# Mutating a nanobody against an HDOD domain protein

This site on an HDOD domain-containing protein from Oxalobacteraceae posed a mixed chemical problem. Nonpolar helical surface lay among charged and polar side chains and an N-terminal strand, so a binder had to cover greasy patches without leaving buried polar groups unpaired. All structures and binding outcomes here were computed, not measured.

Target sequence: MKTIRIPPRPSLLADVQQELSARDPDPRKLAKIIAHDVSLAASLMKLTNSSFFGLRLKASSVEHAVDLLGLNQCSLLLTGIIARQTISQGGASMARFWDFSTKRAQAMAYLARQMRACPTDLAHTFGLFCDIGVPLLMEKFPDYSKSMEKASRDFINSITDLEDLRFNANHAAVGSLLARTWGLPNEVSLAILLQHDYRSLQDRATEDSVRTLIALSLLAEYAIHKYHGEDVFAEWEKGGDIACHFLGLSQHEVEDRFEELHEMFNSTN

Starting nanobody, numbered sequentially rather than by an antibody scheme: QVQLQESGGGLVQPGGSLRLSCAASGTDLSKSDVGWYRQAPGKERELVASIFHGGFIFYAESVEGRFTISRDNVKNTLYLQMNSLKPEDTAMYYCRDDTKNSWGQGTQVTVSS

The predicted pose of the binder on its target:
């Protein structure tokens, strides 16, 4: 019987979550947890001061960053950073995966803020985390990358249906399972699970927050593909109209947001 | 509307066995990711076992080798066979349709001598 390895919740993340579940959570204790990991501290500082977040004041220390973001928002952002640290080992394919995922997180943070669609930290963490099932499946199945390359060019069939047929699992399901195992909010794990089910955007039984994350993610991914000169994106053809309808965006508004994002991507290099 | 009804809980001695059932209506469990969760008093609800709609099965480390999740697509019913029960398995057990975000009301499992 073949099993996909689901990494256990990192002890650092458990420490962060334990502090937040305390009756009287202490920002100084959270800052100490973060400060013990130089890479985590640096990543949080860079993220807090990023133009994609648009905070009025620059953080000058880990403690200051925690104060500016708030405990819950900080914890959610830390989840994404810790996930990247835990799963970052690999060659060039992992570098491309994290480059794309980082741009998606940045784009979703910007779009969420500009449209006041959902909390910025929620959008950023979802954008970073939503494809986390991909590296887990790549580790298990040697032909996964080739299969996904072919599936990503399918304009008719669901990517996750094609994965299920071949592997009995898909990256949305594996990513959602990881999110649940790590104790992420239910809306994050559900949005990961449904990220390629664009009919859910039309289903009023699906929570608005979940639908917002799915729609923003699709928009962010299309912006990144266009930034790289890739005008044809199969997922946009399958879900772009539905996502724009849900978000209340015209074609002109989409183009404006893409221009803004592309300028921001250029300036962060 | 989705309805999930758990049954099969009860009191059992350490080392004993129980089989939980979850009958579903208003949803097709074969097209959903589904699972069993548990919550002990004063603790967070945690995932115990899951079946992806594609067929992949996951077990929490604490129950692997002792619990078996299965699904009967004809009866639209999810099962959890629990063997070698320990006092730490004492909890309220919930069936969930993960895809629809729908919960049952739970069934109590108590393992004590």
């Amino acid at each position: 019987m073949k099993t996909i390895r689901i990494p256990p919740r990192p002890s650092l993340l458990a420490d962060v979550q334990q502090e937040l579940s305390a009756r009287d959570p202490d920002p100084r204790k959270l800052a100490k947890i973060i400060a013990h990991d130089v890479s985590l501290a640096a990543s949080l500082m860079k993220l807090t001061n990023s133009s994609f977040f648009g905070l009025r004041l620059k953080a000058s220390s880990v403690e200051h960053a925690v104060d500016l973001l708030g405990l819950n928002q900080c914890s959610l952002l830390l989840t994404g950073i810790i996930a990247r640290q835990t799963i970052s080992q690999g060659g060039a394919s992992m570098a491309r995966f994290w480059d794309f995922s980082t741009k998606r997180a940045q784009a979703m943070a910007y779009l969420a803020r500009q449209m006041r669609a959902c909390p910025t930290d929620l959008a950023h963490t979802f954008g970073l985390f939503c494809d986390i099932g991909v590296p887990l499946l790549m580790e298990k199945f040697p032909d996964y990358s080739k299969s996904m390359e072919k599936a990503s060019r399918d304009f008719i069939n669901s990517i996750t249906d094609l994965e299920d047929l071949r592997f009995n699992a898909n990256h949305a399901a594996v990513g959602s399972l990881l999110a649940r195992t790590w104790g992420l909010p239910n809306e994050v794990s559900l949005a990961i699970l449904l990220q390629h089910d664009y009919r859910s955007l039309q289903d009023r039984a699906t929570e608005d927050s979940v639908r917002t994350l799915i729609a923003l993610s699709l928009l962010a991914e299309y912006a990144i593909h266009k930034y790289h000169g890739e005008d044809v994106f199969a997922e946009w053809e399958k879900g772009g109209d539905i996502a724009c309808h849900f978000l209340g965006l015209s074609q002109h508004e989409v183009e404006d947001r893409f221009e803004e994002l592309h300028e921001m991507f250029n300036s962060t290099n | 509307q989705v309805q999930l009804q758990e049954s099969g809980g009860g009191l059992v001695q350490p080392g004993g066995s129980l089989r939980l059932s979850c009958a579903a209506s208003g949803t097709d469990l074969s097209k959903s990711d589904v699972g069993w969760y548990r919550q002990a008093p004063g603790k967070e609800r945690e995932l115990v076992a899951s079946i992806f709609h594609g067929g992949f099965i996951f077990y929490a480390e604490s129950v692997e080798g002792r619990f078996t999740i299965s699904r009967d697509n004809v009866k639209n019913t999810l099962y959890l066979q629990m063997n070698s029960l320990k006092p730490e398995d004492t909890a309220m057990y919930y069936c969930r349709d993960d895809t629809k975000n729908s919960w049952g009301q739970g069934t109590q499992v108590t393992v004590s001598s």

Each step was made from, and compared with, the best design so far.

## Step 1: Glutamate in place of Ser50

Ser50, in the binder's CDR2 loop, grazed target Arg180. Glutamate there was computed to be very unfavorable. It formed a salt bridge with Arg180 and met target Leu177, while binder Phe52 lost target Ala169. Partly burying a carboxylate may have cost more than the ion pair returned.

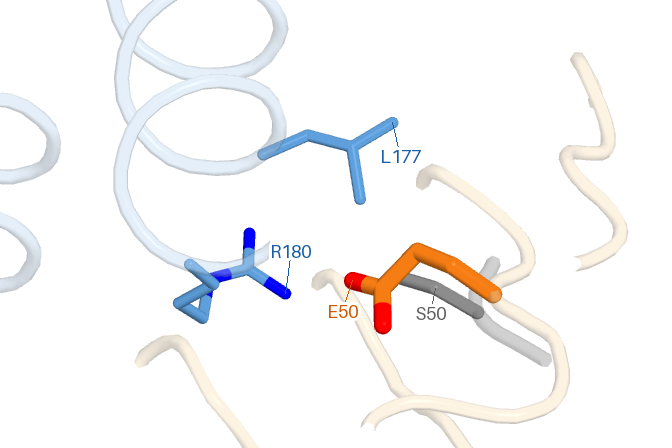
Glutamate (orange) in place of Ser50 (gray), with target Leu177 and Arg180 (blue). The close-ups each come from a single predicted structure, whose polar contacts are dashed; a bond that most other predictions lack is treated as absent in the text.

## Step 2: Lysine in place of Gly54

Binder Gly54 lay just within reach of target Asp164 and Asn168. The lysine variant greatly underperformed in silico. It could not be placed reliably, so contacts offered no explanation.

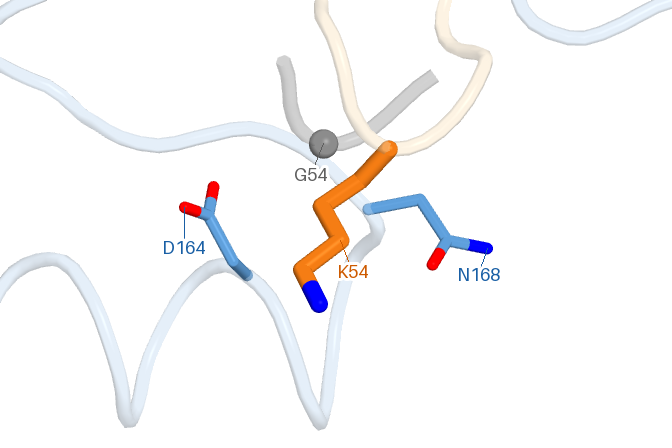
Lysine in place of Gly54, with target Asp164 and Asn168.

## Step 3: Proline in place of Phe52, lysine in place of Gly54

The same lysine came with a proline replacing binder Phe52, which covered target Ala169, Ala173, Val174 and Leu177. The pair gave a far poorer predicted binder, with no dependable pose. Losing the ring plausibly hurt, but the lysine alone had already been damaging.

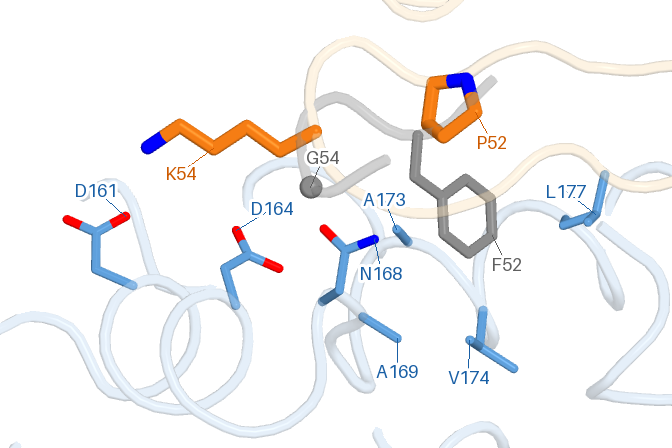
Proline in place of Phe52 and lysine in place of Gly54, with target residues including Asp164, Asn168, Ala173 and Leu177.

## Step 4: Asparagine in place of Gly54, glutamate in place of Asp98

Binder Gly54 bordered target Asp164 and Asn168, while Asp98 in CDR3 formed a salt bridge with target Arg180. Together the mutations were predicted to be severely damaging. The pose was uncertain, and this step alone could not apportion blame.

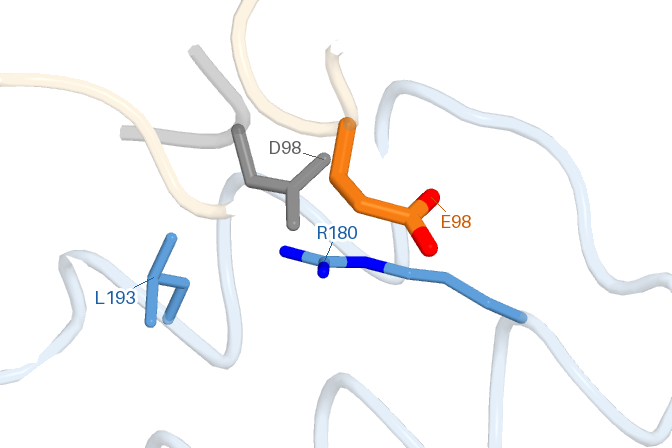
Glutamate in place of Asp98, with target Arg180 and Leu193.

## Step 5: Leucine in place of Phe56

Binder Phe56 rested on target Thr3 and Ile4 and shared a backbone hydrogen bond with Asn168. Leucine was predicted to be tolerated, with no clear gain, and was not kept. It preserved those contacts and added packing against target Lys2, Phe141, Asn168 and Ala169, while binder Ile57 engaged Met1 and Lys2. However, CDR3 lost target Asn186 and Leu190, perhaps cancelling the benefit.

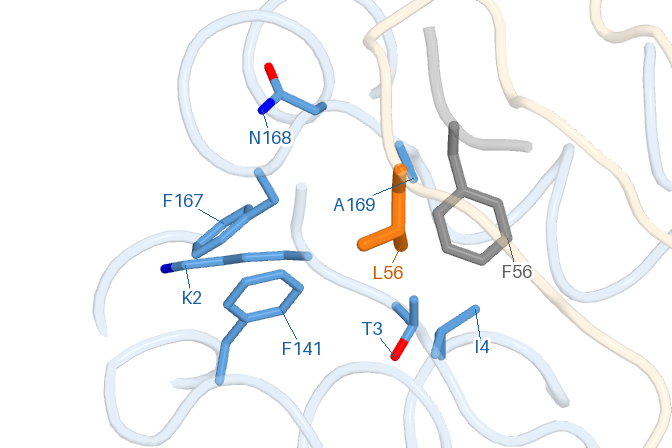
Leucine in place of Phe56, with target residues including Lys2, Thr3, Ile4, Phe141 and Asn168.

## Step 6: Methionine in place of Arg96

Binder Arg96 hydrogen-bonded to target Asn186 but sat near the like charge of Arg180. Methionine underperformed in silico. It lay against Arg180, but the pose shifted, separating binder Phe52 from target Leu177 and breaking binder Tyr37's hydrogen bond to Arg180. Such losses apparently outweighed any relief from repulsion.

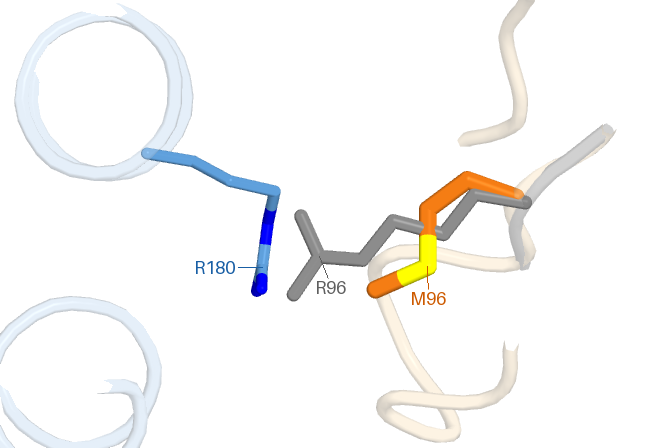
Methionine in place of Arg96 near target Arg180, with the old binder laid onto the new pose.

## Step 7: Alanine in place of Ser50, tyrosine in place of Asn101

Binder Ser50 skimmed target Arg180, while binder Asn101 hydrogen-bonded to Asn186 and touched Leu190. The double mutant was expected to be a much weaker binder. No trustworthy pose emerged, and the two effects could not be separated.

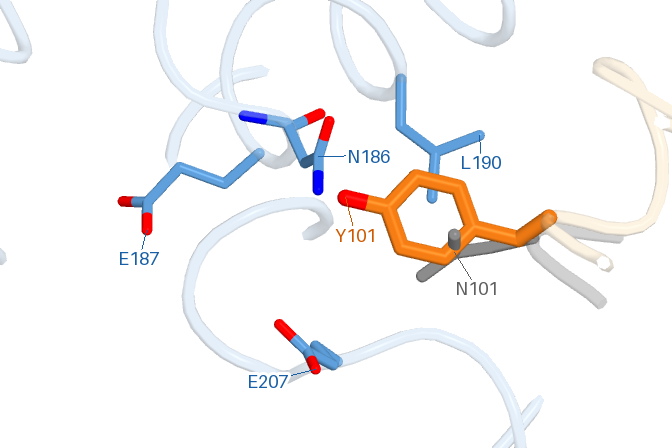
Tyrosine in place of Asn101, with target Asn186, Glu187, Leu190 and Glu207.

## Step 8: Glutamine in place of Gly55

Binder Gly55 made only glancing contact with target Asn168. Glutamine was computed to be strongly unfavorable, and the pose was unresolved. Glycine permits backbone angles that other residues resist, which this loop may have needed.

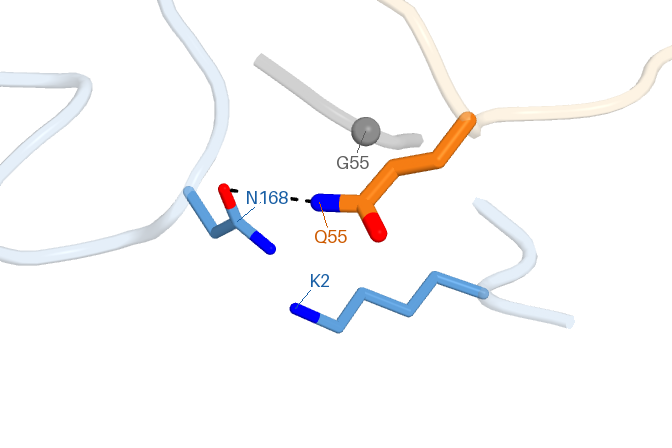
Glutamine in place of Gly55, with target Lys2 and Asn168.

## Step 9: Methionine in place of Phe58, lysine in place of Asp98

Binder Phe58 leaned on target Ile6 and Leu177, and binder Asp98 paired with Arg180. This variant was a far poorer predicted binder and had no reliable placement. Reversing the charge beside Arg180 was a likely cause, although neither mutation was tried alone.

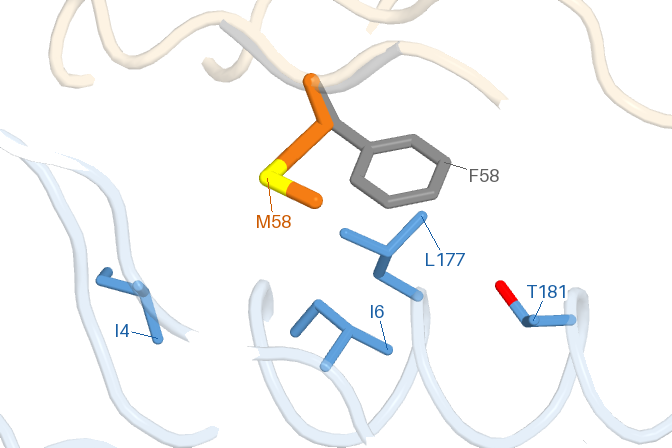
Methionine in place of Phe58, laid onto the earlier pose, with target Ile4, Ile6, Leu177 and Thr181.

## Step 10: Threonine in place of Gly54

Threonine put a small, branched side chain where binder Gly54 had brushed target Asp164 and Asn168. It was predicted to be damaging. It settled against both residues and hydrogen-bonded to the Asn168 backbone, so the contacts did not explain the decline. Loop strain was one possibility.

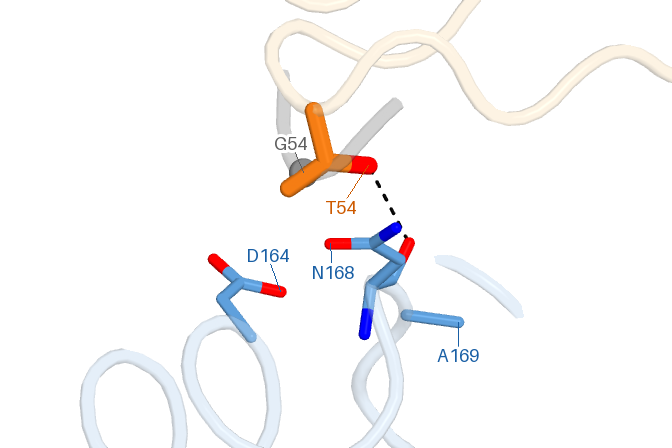
Threonine in place of Gly54, with target Asp164, Asn168 and Ala169.

## Step 11: Threonine in place of Arg96

A short, neutral residue replaced the binder arginine that bonded to target Asn186 and neighbored Arg180. It underperformed in silico by a wide margin. Threonine found no steady partner, the pose shifted, and, as with methionine, binder Tyr37 lost its bond to Arg180 and binder Asn101 left Leu190. Arginine therefore seemed to help orient the nanobody.

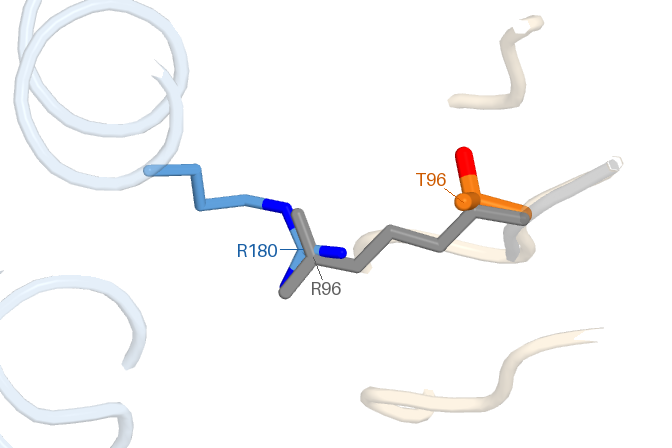
Threonine in place of Arg96 near target Arg180, with the old binder laid onto the new pose.

## Step 12: Glutamate in place of Asp98

Binder Asp98, the salt-bridge partner of target Arg180, was lengthened by one methylene, this time alone. The variant far outperformed the starting nanobody in silico and became the best design so far. Glutamate kept the bridge and also nestled against Arg180, suggesting that its reach suited the gap. This implicated the asparagine at position 54 in step 4's decline.

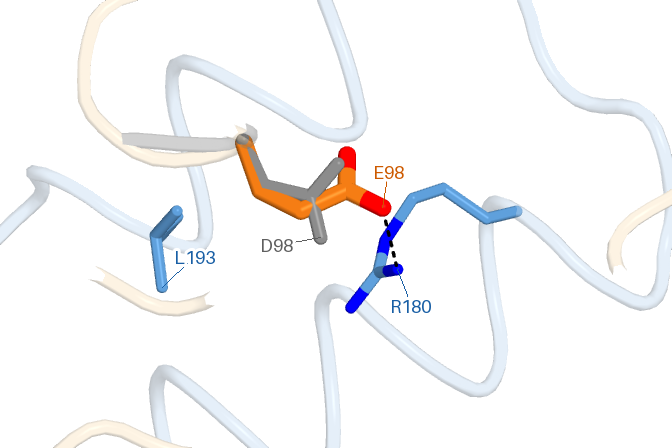
Glutamate in place of Asp98, with target Arg180 and Leu193.

## Step 13: Tyrosine in place of Phe58

In the Glu98 design, binder Phe58 contacted target Ile6, Leu177 and Thr181. Tyrosine was predicted to be advantageous and was carried forward. Its ring kept the same partners, and binder Gly55 gained a backbone hydrogen bond with target Asn168. The hydroxyl showed no bond to the target, so the benefit may have been indirect.

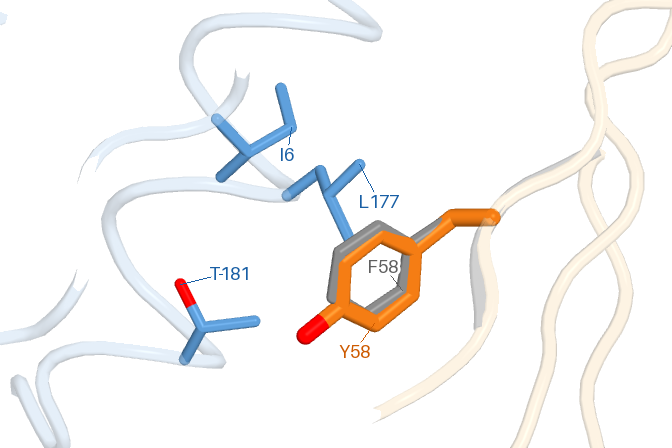
Tyrosine in place of Phe58, with target Ile6, Leu177 and Thr181.

## Step 14: Threonine in place of Ser50, phenylalanine in place of Gly54

Both binder residues touched the target lightly, Ser50 at Arg180 and Gly54 at Asp164 and Asn168. Enlarging them was computed to be highly unfavorable. Threonine hydrogen-bonded to Arg180, and phenylalanine covered Asp164, Asn168, Ala169 and Ala173. But binder Phe52 lost Ala169 and Val174, and Gly55 lost its new bond, suggesting crowding within CDR2.

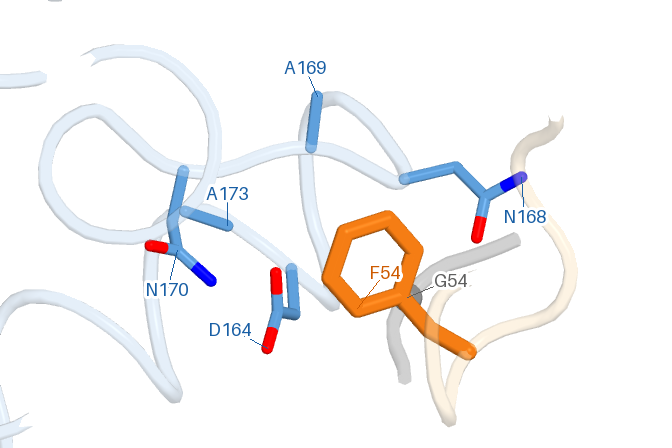
Phenylalanine in place of Gly54, with target Asp164, Asn168, Ala169, Asn170 and Ala173.

## Step 15: Methionine in place of Phe56, leucine in place of Ile57

Binder Phe56 met target Thr3, Ile4 and the Asn168 backbone, whereas binder Ile57 had no lasting contact. The variant was expected to be a stronger binder, and both mutations were kept. Methionine retained the old contacts and added target Lys2, Lys140, Phe141 and Ala169. Leucine touched target Met1 and formed backbone hydrogen bonds with Lys2 and Ile4. Closer pairing with the target's strand probably helped, though neither mutation could be credited alone.

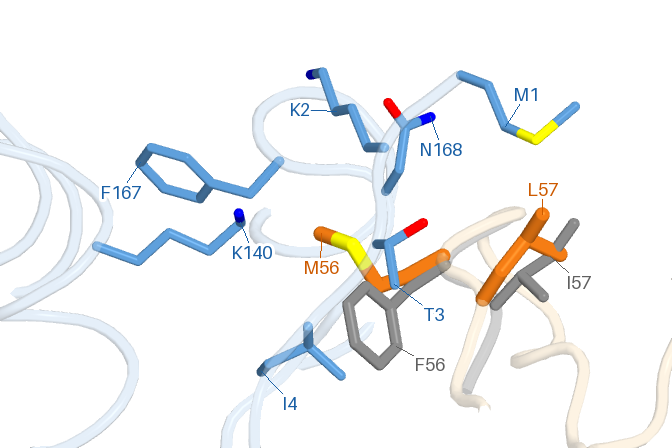
Methionine in place of Phe56 and leucine in place of Ile57, with target Met1 through Ile4, Lys140, Phe167 and Asn168.

## The final design: Met56, Leu57, Tyr58 and Glu98

The best design overall combined steps 12, 13 and 15. It was a far better predicted binder than the start, with a confidently modelled interface.

Final sequence: QVQLQESGGGLVQPGGSLRLSCAASGTDLSKSDVGWYRQAPGKERELVASIFHGGMLYYAESVEGRFTISRDNVKNTLYLQMNSLKPEDTAMYYCRDETKNSWGQGTQVTVSS

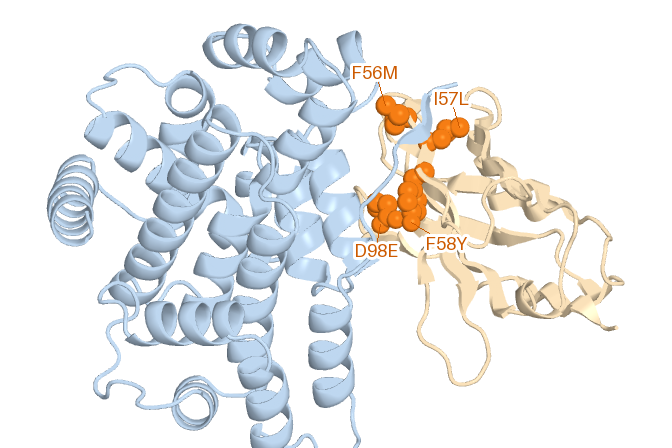
The final complex, with the target pale blue, the binder pale orange and the mutated side chains as orange spheres.

The predictions favored an interface carried mainly by CDR2. The binder's aromatic Phe52 and Tyr58 covered the nonpolar surface around target Leu177, flexible, nonpolar Met56 and Leu57 lay along the N-terminal strand, and His53 hydrogen-bonded to target Asp164. In CDR3, they favored a long acidic side chain at position 98 for target Arg180, with Arg96 and Asn101 retained for hydrogen bonds to target Asn186.

The mutations to avoid were side chains at binder Gly54 or Gly55 and shorter, neutral replacements for Arg96. Every variant that altered Ser50 also fared much worse, although only glutamate was tried alone. At positions 50 and 54, the predictions favored staying small, even when larger residues made new contacts.